User: The target is a CbiX/SirB N-terminal domain-containing protein from Gammaproteobacteria.

Target sequence: MKSLVIVAHGSRRQASNEEVKVLAAKVEQHLPSGFSGVKVAFLELASPSIEATIDACYEEGASEVVVLPYFLSEGTHVAKDVPSEVGKAMDKWPDKKIDIVPHIGSLDSMIDLILSVCTTAD

Starting nanobody, numbered sequentially rather than by an antibody scheme: EVQLVESGGGLVQTGGSLRLSCTASGSISSFFIMGWYRQVPGTQYELVAGIYNDGTIKYEDSVKGRFTISRDNAKNTLYLQMNSLKPEDTGMYYCAGRKIRGGQASWGQGTQVTVSS

Here is the predicted structure of the unmutated complex.
């Protein structure tokens, strides 16, 4: 079974962090077969960390973690920091699987999401 | 699939040095994370030294100051310079690496390091 980990930057403004957690809870209600749960991790400024979250996934019995960087563009965090923190987390899990998928802003579905504003602009 | 092959292990006296090499069959730069692991007898692998995508290097506490990890992209080779070796450093040493979309880590077959008193 796979676990999805949504990685956000983190914010001193707790409402921002809670917004991401609320989104993750909604995503969890619609998970496809093969996924058992969704967790949120923060690169900095908020808990839980990437390492703590990945540890929790494997401790709960996941065989694979899929990391989605919750970033709109490929800055230094997407290119370097998230992969580095994920890699450090994997030091204690050498036999477990992990994939870092493209950041959310690069997904083809982002096109349709943006265009939906043009038809539902409230 | 990139293959990893370790070399440089052997028998050495306490206080001696060894240099381990891990040569990749393809571009070593395709790994965002690489490291050396050793197998503690009867248990799981433990990280000895890691080199990460942000340029950070991590060492196990017991090897800090004695071991140096380095990477030569032109030669597609990861190195572990092991100085001031101790009997407790004895074990099978493995090179491993991860690709962003690779799922499972790539492992070499290992090279034996034996440190005699």
């Amino acid at each position: 079974m796979k676990s999805l980990v949504i990685v956000a930057h983190g914010s001193r403004r707790q409402a921002s962090n809670e917004e991401v957690k609320v989104l993750a809870a909604k995503v969890e209600q619609h998970l496809p077969s093969g996924f058992s749960g969704v967790k949120v991790a923060f690169l900095e400024l908020a808990s839980p960390s990437i390492e703590a979250t990945i540890d929790a996934c494997y401790e709960e019995g996941a065989s694979e973690v899929v990391v989605l960087p919750y970033f709109l563009s490929e800055g230094t965090h997407v290119a370097k920091d998230v992969p580095s923190e994920v890699g450090k987390a994997m030091d204690k899990w050498p036999d477990k699987k992990i994939d870092i998928v493209p950041h959310i802003g690069s997904l083809d579905s982002m096109i349709d999401l943006i265009l939906s504003v043009c038809t539902t602009a409230d | 699939e990139v293959q990893l092959v370790e070399s440089g292990g052997g028998l050495v006296q306490t206080g001696g040095s060894l240099r381990l090499s891990c040569t990749a069959s393809g571009s070593i730069s395709s790994f965002f994370i690489m490291g050396w692991y050793r197998q503690v007898p009867g248990t799981q692998y433990e990280l000895v030294a890691g080199i990460y995508n942000d340029g950070t290097i991590k060492y196990e506490d017991s090897v800090k100051g004695r071991f140096t990890i380095s990477r030569d992209n032109a030669k597609n080779t990861l190195y572990l310079q092991m100085n001031s070796l101790k009997p407790e450093d004895t074990g099978m040493y493995y090179c491993a690496g991860r690709k962003i979309r690779g799922g499972q880590a790539s492992w070499g077959q290992g090279t034996q390091v034996t440190v005699s008193s």

Advisor: Every structure and binding outcome discussed here is a computational prediction, not a measurement.

User: The first step is Y52S/D54R in the binder's CDR2. Y52 lies against target G87, K88 and D91, hydrogen-bonding to D91, while D54 hydrogen-bonds to target S84 and forms a salt bridge with K88. Is the change neutral for binding?

Advisor: No, it is predicted to be very detrimental. No reliable pose emerges. Losing the ring and putting a positive charge near target K88 could both hurt, but their effects can't be separated.

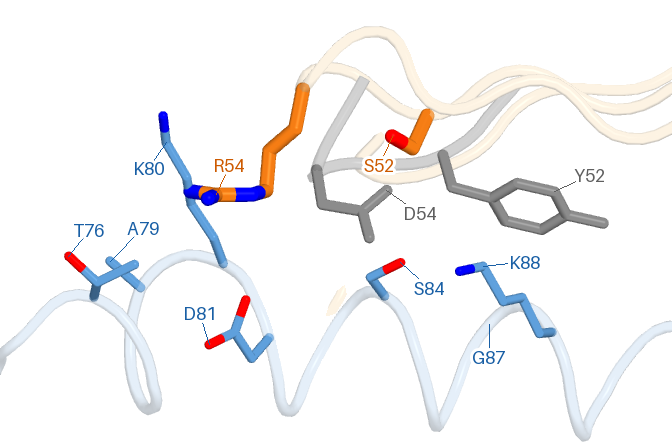
Y52S/D54R overlaid on the earlier pose, with old side chains gray, new ones orange and target residues, including S84, G87 and K88, blue. The close-ups each come from a single predicted structure, whose polar contacts are dashed; a bond that most other predictions lack is treated as absent in the text.

User: Does D54L alone, replacing the aspartate that meets target S84 and K88, give the target a stronger partner than the starting design?

Advisor: No, a much weaker one is predicted, with no dependable placement. Leucine can form neither the side-chain hydrogen bond nor the salt bridge, which probably explains the loss.

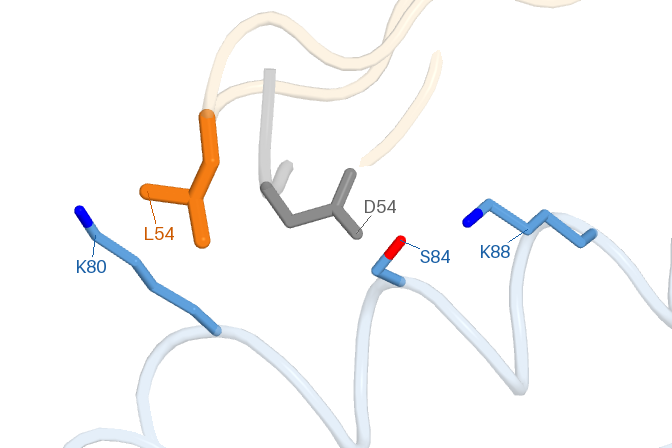
D54L overlaid on the earlier pose, beside target K80, S84 and K88.

User: Binder I100, in CDR3, touches target P83 and pairs backbones with the target's own I100. Is I100G a tighter or looser binder?

Advisor: Far looser in the prediction, and its position is uncertain. Glycine may leave the loop too flexible to stay paired with the target strand.

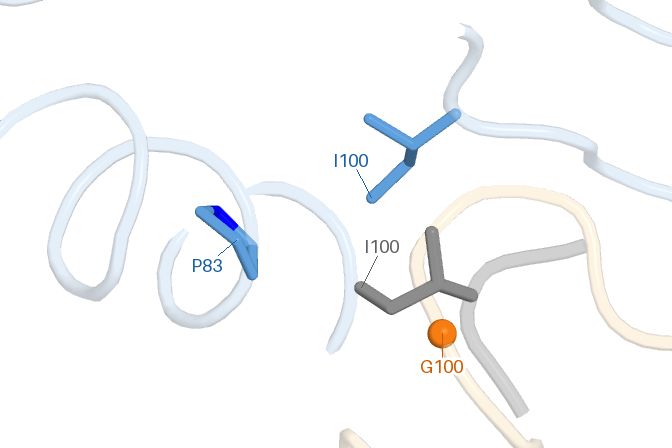
I100G overlaid on the earlier pose, beside target P83 and I100.

User: The backbone of G103 in CDR3 hydrogen-bonds to target I98 and D99. Pick the word for G103F's binding: stronger or weaker?

Advisor: Weaker, as modelled. The ring reaches target P83, V86, G87 and I100, but binder F32, Y52 and N53 each lose a contact. The added bulk seems to displace existing interactions.

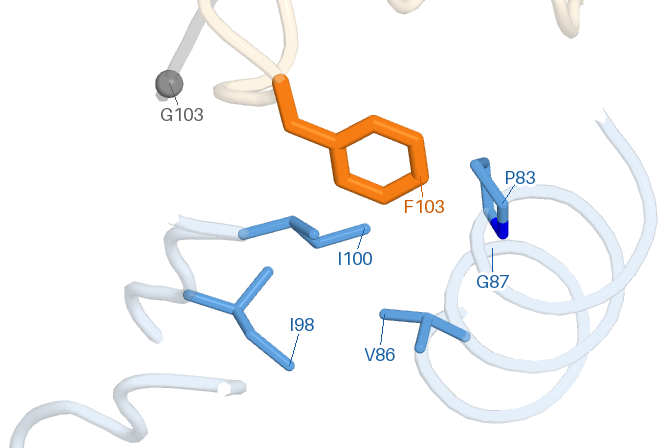
G103F near target P83, V86, G87 and I100, with the old binder overlaid on the new pose.

User: Y52R/I100G replaces the tyrosine bonded to target D91 and the isoleucine beside target P83. Is that neutral?

Advisor: No, it is computed to be highly detrimental, so the starting design stays. No clear binding arrangement appears. I100G is already damaging alone, leaving arginine's share unknown.

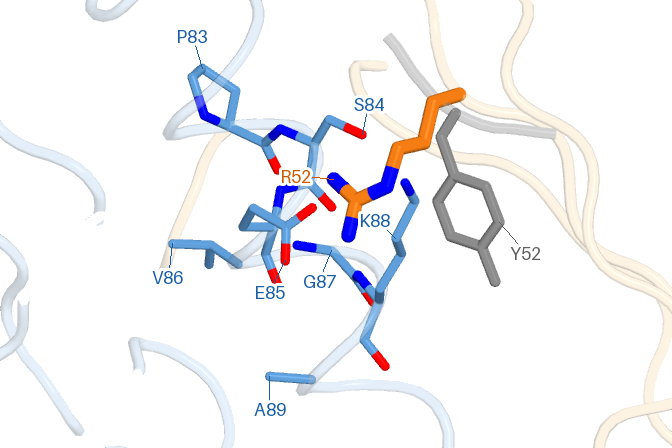
Y52R overlaid on the earlier pose, near target S84, G87 and K88.

User: Q104 in CDR3 rests against target K97. Does Q104Y give the target a stronger partner?

Advisor: Yes, a stronger predicted partner, and it becomes the best design so far. Tyrosine touches target K96 as well as K97, and its broad ring probably suits the lysines' long hydrocarbon stems. Elsewhere, binder D54 gains a backbone hydrogen bond to target S84, while binder Y52 loses its packing against target D91.

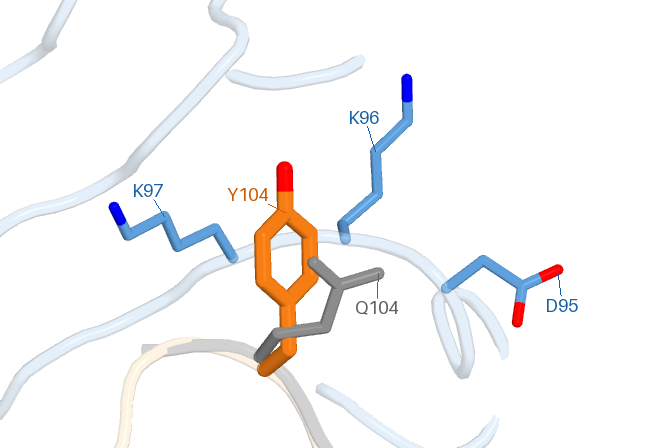
Q104Y beside target D95, K96 and K97.

User: With Q104Y kept, Y52R/I100L changes the residues touching target G87, K88 and D91, and P83 and I100, respectively. Tighter or looser?

Advisor: Looser, by prediction. Arginine forms a salt bridge with target D91 and hydrogen-bonds to S84. Leucine keeps the packing but loses the backbone bond to target I100. Poorer strand pairing may outweigh the gains, though neither substitution is isolated.

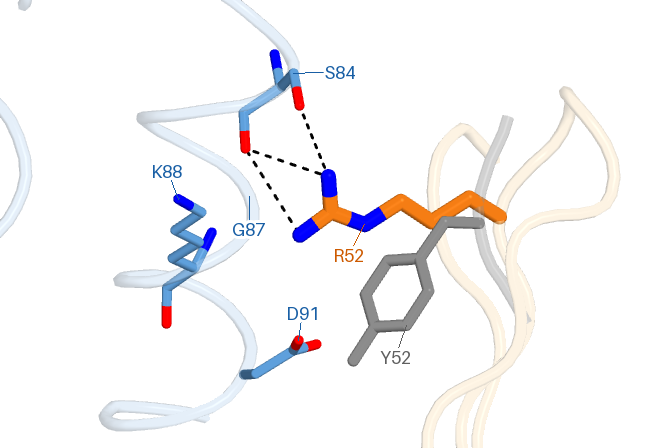
Y52R near target S84, G87, K88 and D91, with the old binder overlaid on the new pose.

User: F32 in CDR1 sits against target P83, V86 and I100. Which word fits F32D's binding, stronger or weaker?

Advisor: Much weaker is the prediction, with no trustworthy pose. Burying a charge against this hydrophobic patch is probably costly.

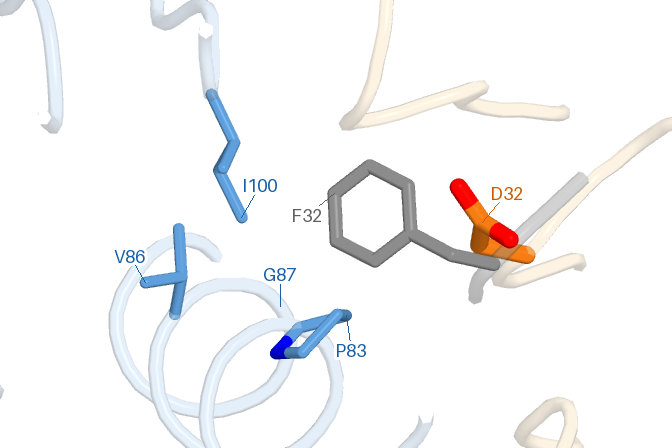
F32D beside target P83, V86, G87 and I100.

User: I100P replaces the binder isoleucine that touches target P83 and I100 and bonds to the latter's backbone. Is it neutral?

Advisor: No, it is predicted to be beneficial, and it is carried forward with Q104Y. Proline gives up the packing but keeps the backbone hydrogen bond. Its ring may hold the loop in a shape suited to strand pairing, suggesting that conformation matters more here than side-chain contact.

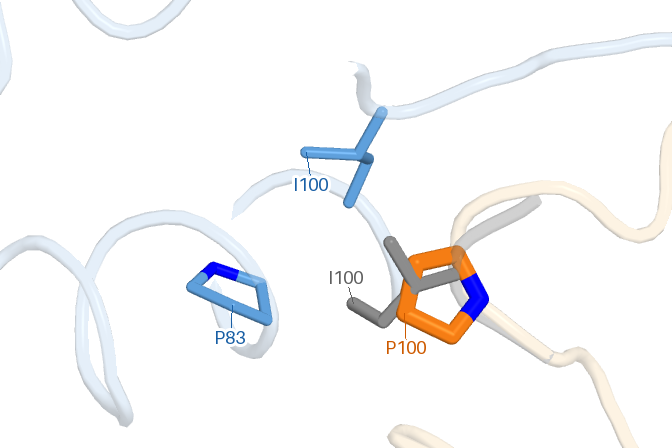
I100P beside target P83 and I100.

User: R98 in CDR3 lies along target M90 and I98 and hydrogen-bonds to the backbone of W93, P94 and K96. Does R98L make a stronger partner than the best design so far?

Advisor: No, a far weaker one is expected, and the binder finds no convincing position. Leucine is hydrophobic but cannot donate side-chain hydrogen bonds to the target loop, so an anchor is probably lost.

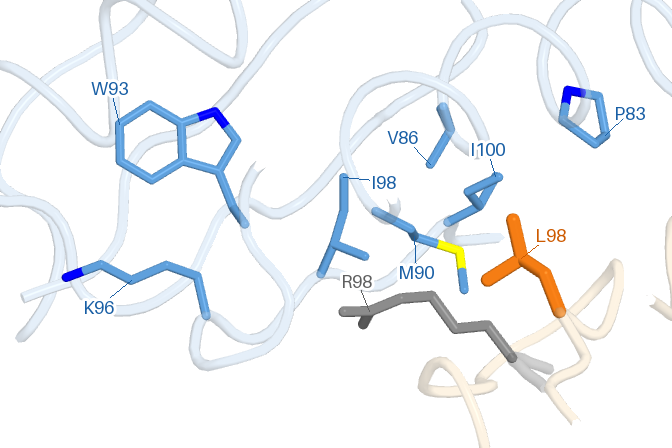
R98L among target M90, W93, K96 and I98.

User: Binder Y104 now contacts target D95, K96 and K97. Is Y104L tighter or looser?

Advisor: Looser, as computed. Leucine reaches only target K97, as glutamine does, which supports the idea that the ring's wider coverage helps.

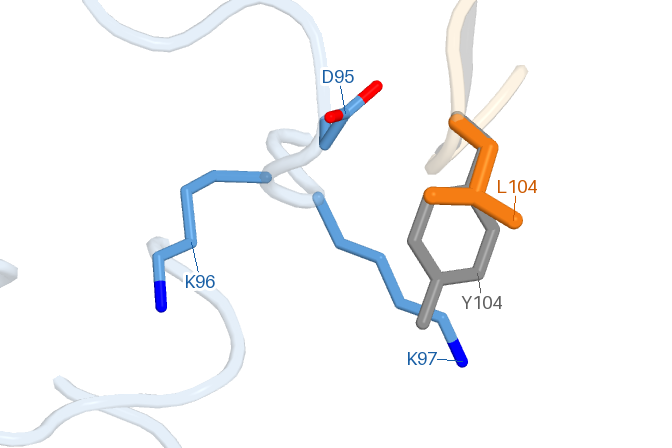
Y104L beside target D95, K96 and K97.

User: Binder Y52 now spans target S84, G87, K88 and D91, still hydrogen-bonding to D91. Stronger or weaker for Y52N?

Advisor: Predicted binding is much weaker, and the pose is unresolved. Asparagine is polar but probably too short to cover this stretch of helix.

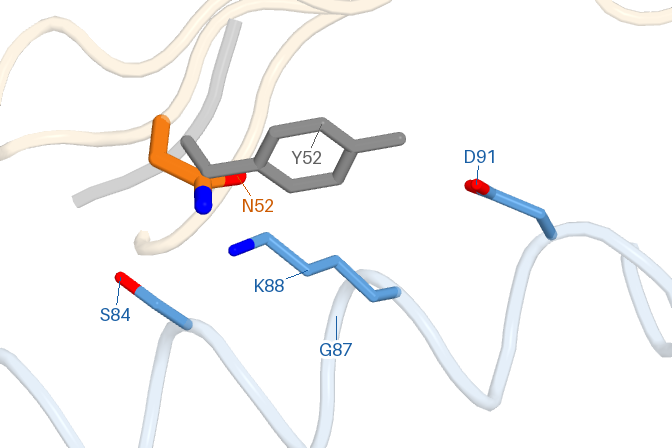
Y52N overlaid on the earlier pose, beside target S84, G87, K88 and D91.

User: G103F comes up again, now alongside P100 and Y104, replacing the glycine bonded to target I98 and D99. Is it neutral here?

Advisor: No, it is predicted to be severely detrimental. This time no credible pose appears. The stiffer loop may be less able to rearrange around a bulky ring.

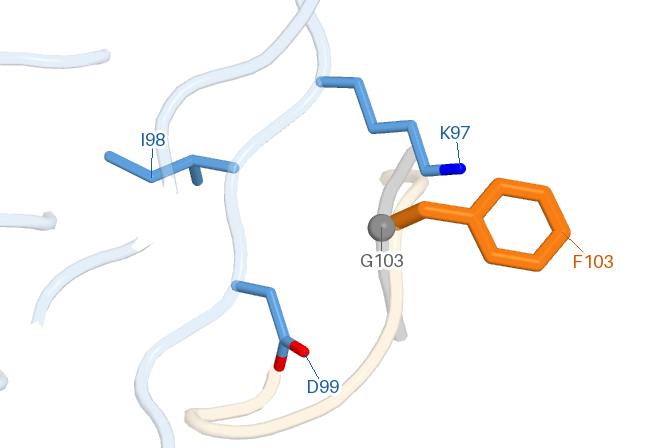
G103F beside target K97, I98 and D99.

User: Its CDR3 neighbour G102 only grazes target D99. Does G102F offer the target a stronger partner?

Advisor: No, a much weaker one in the model. Phenylalanine also just brushes D99, and binder N53 loses contact with target K80. These contacts don't explain so large a drop, though the loop may need glycine's backbone geometry.

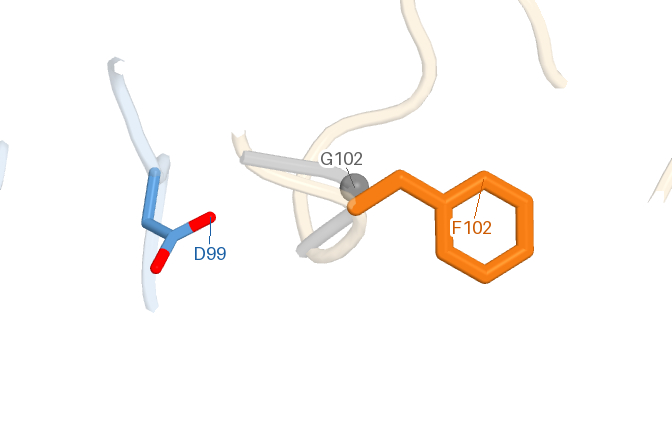
G102F beside target D99.

User: Y52W enlarges the binder ring lying over target S84, G87, K88 and D91. Relative to the best design so far, is it tighter or looser?

Advisor: Far looser, according to the prediction. Tryptophan covers the same residues but lacks the hydrogen bond to target D91, and nearby CDR2 contacts shift. Tyrosine's combination of size and hydroxyl seems to matter.

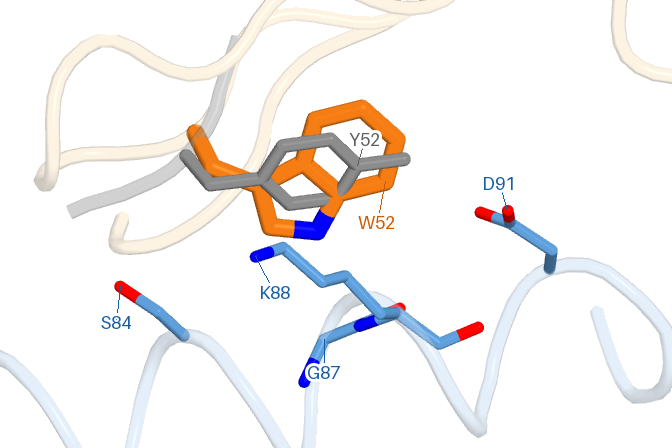
Y52W against target S84, G87, K88 and D91.

User: N53H/R98L replaces the CDR2 asparagine contacting target A79, K80 and S84, and the arginine gripping the target loop around P94. Stronger or weaker?

Advisor: Much weaker, as computed, with no settled pose. R98L alone could account for that, so little can be inferred about histidine.

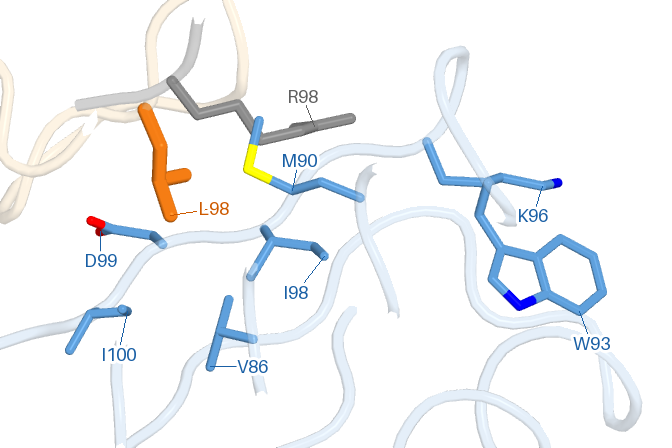
R98L near target M90, W93, K96 and I98.

User: Binder P100 has a backbone hydrogen bond with target I100. Is P100A a neutral change?

Advisor: No, it is predicted to be very detrimental, and the binder can't be placed reliably. Alanine, like glycine, restrains the backbone less than proline or branched isoleucine, which fits a need for a preshaped loop.

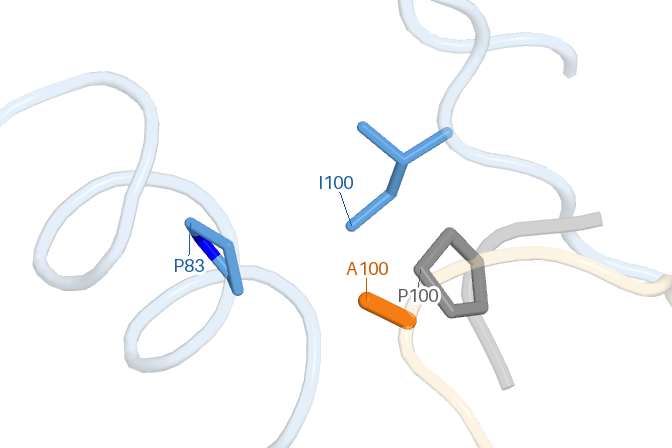
P100A beside target P83 and I100.

User: In CDR1, F32 now touches target P83, V86, G87 and I100, and I33 touches target G87. Does F32Y/I33A give the target a stronger partner?

Advisor: Yes, a far stronger predicted partner, and both substitutions are kept. Tyrosine retains phenylalanine's contacts, while alanine scarcely reaches target G87. The contacts don't explain the gain. A smaller neighbour might let the ring settle better against the helix, but neither substitution can be credited alone.

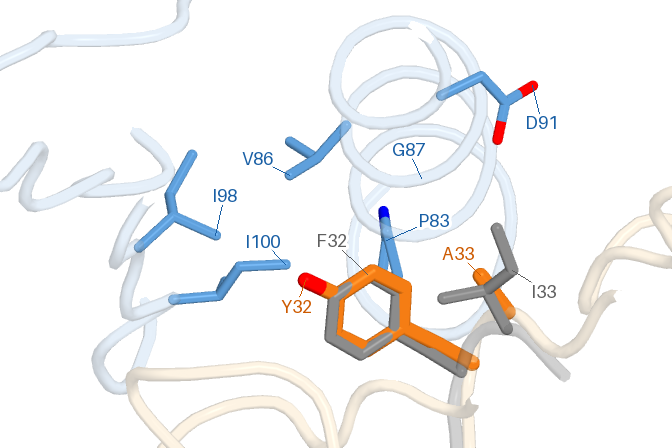
F32Y/I33A near target P83, V86, G87 and I100.

User: Which design is best overall?

Advisor: The one carrying F32Y/I33A/I100P/Q104Y, which has a confidently modelled interface and is predicted to bind far better than the start.

Final sequence: EVQLVESGGGLVQTGGSLRLSCTASGSISSFYAMGWYRQVPGTQYELVAGIYNDGTIKYEDSVKGRFTISRDNAKNTLYLQMNSLKPEDTGMYYCAGRKPRGGYASWGQGTQVTVSS

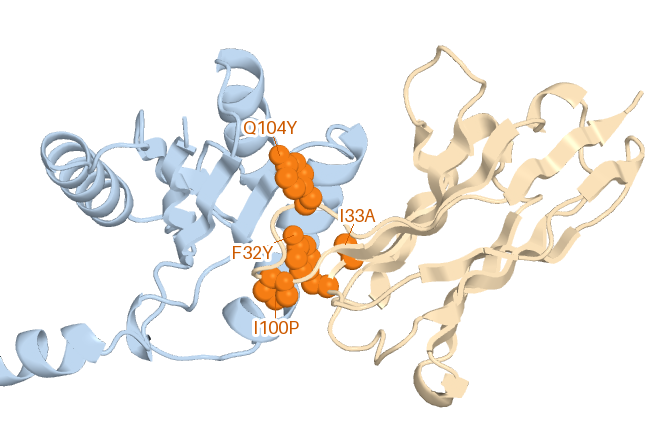
The whole final complex, with the target pale blue, the binder pale orange and side chains that differ from the start as orange spheres.

User: What does this target want from a binder?

Advisor: The predictions favor a binder that covers the target helix from P83 to D91 and pairs with the strand from I98 to I100. On the helix side, they favor an aromatic ring at binder position 32, best as tyrosine together with a small A33. They also favor Y52 for packing and a hydrogen bond to target D91, and an acidic D54 to meet target S84 and K88.

In CDR3, they favor R98 to bond with the target loop's backbone, a rigid proline at 100, glycines at 102 and 103, and a broad tyrosine at 104 against target K96 and K97.

They disfavor a negative charge at binder position 32, replacing Y52 even with tryptophan, leucine at 54 or 98, glycine or alanine at 100, and bulky rings at 102 or 103.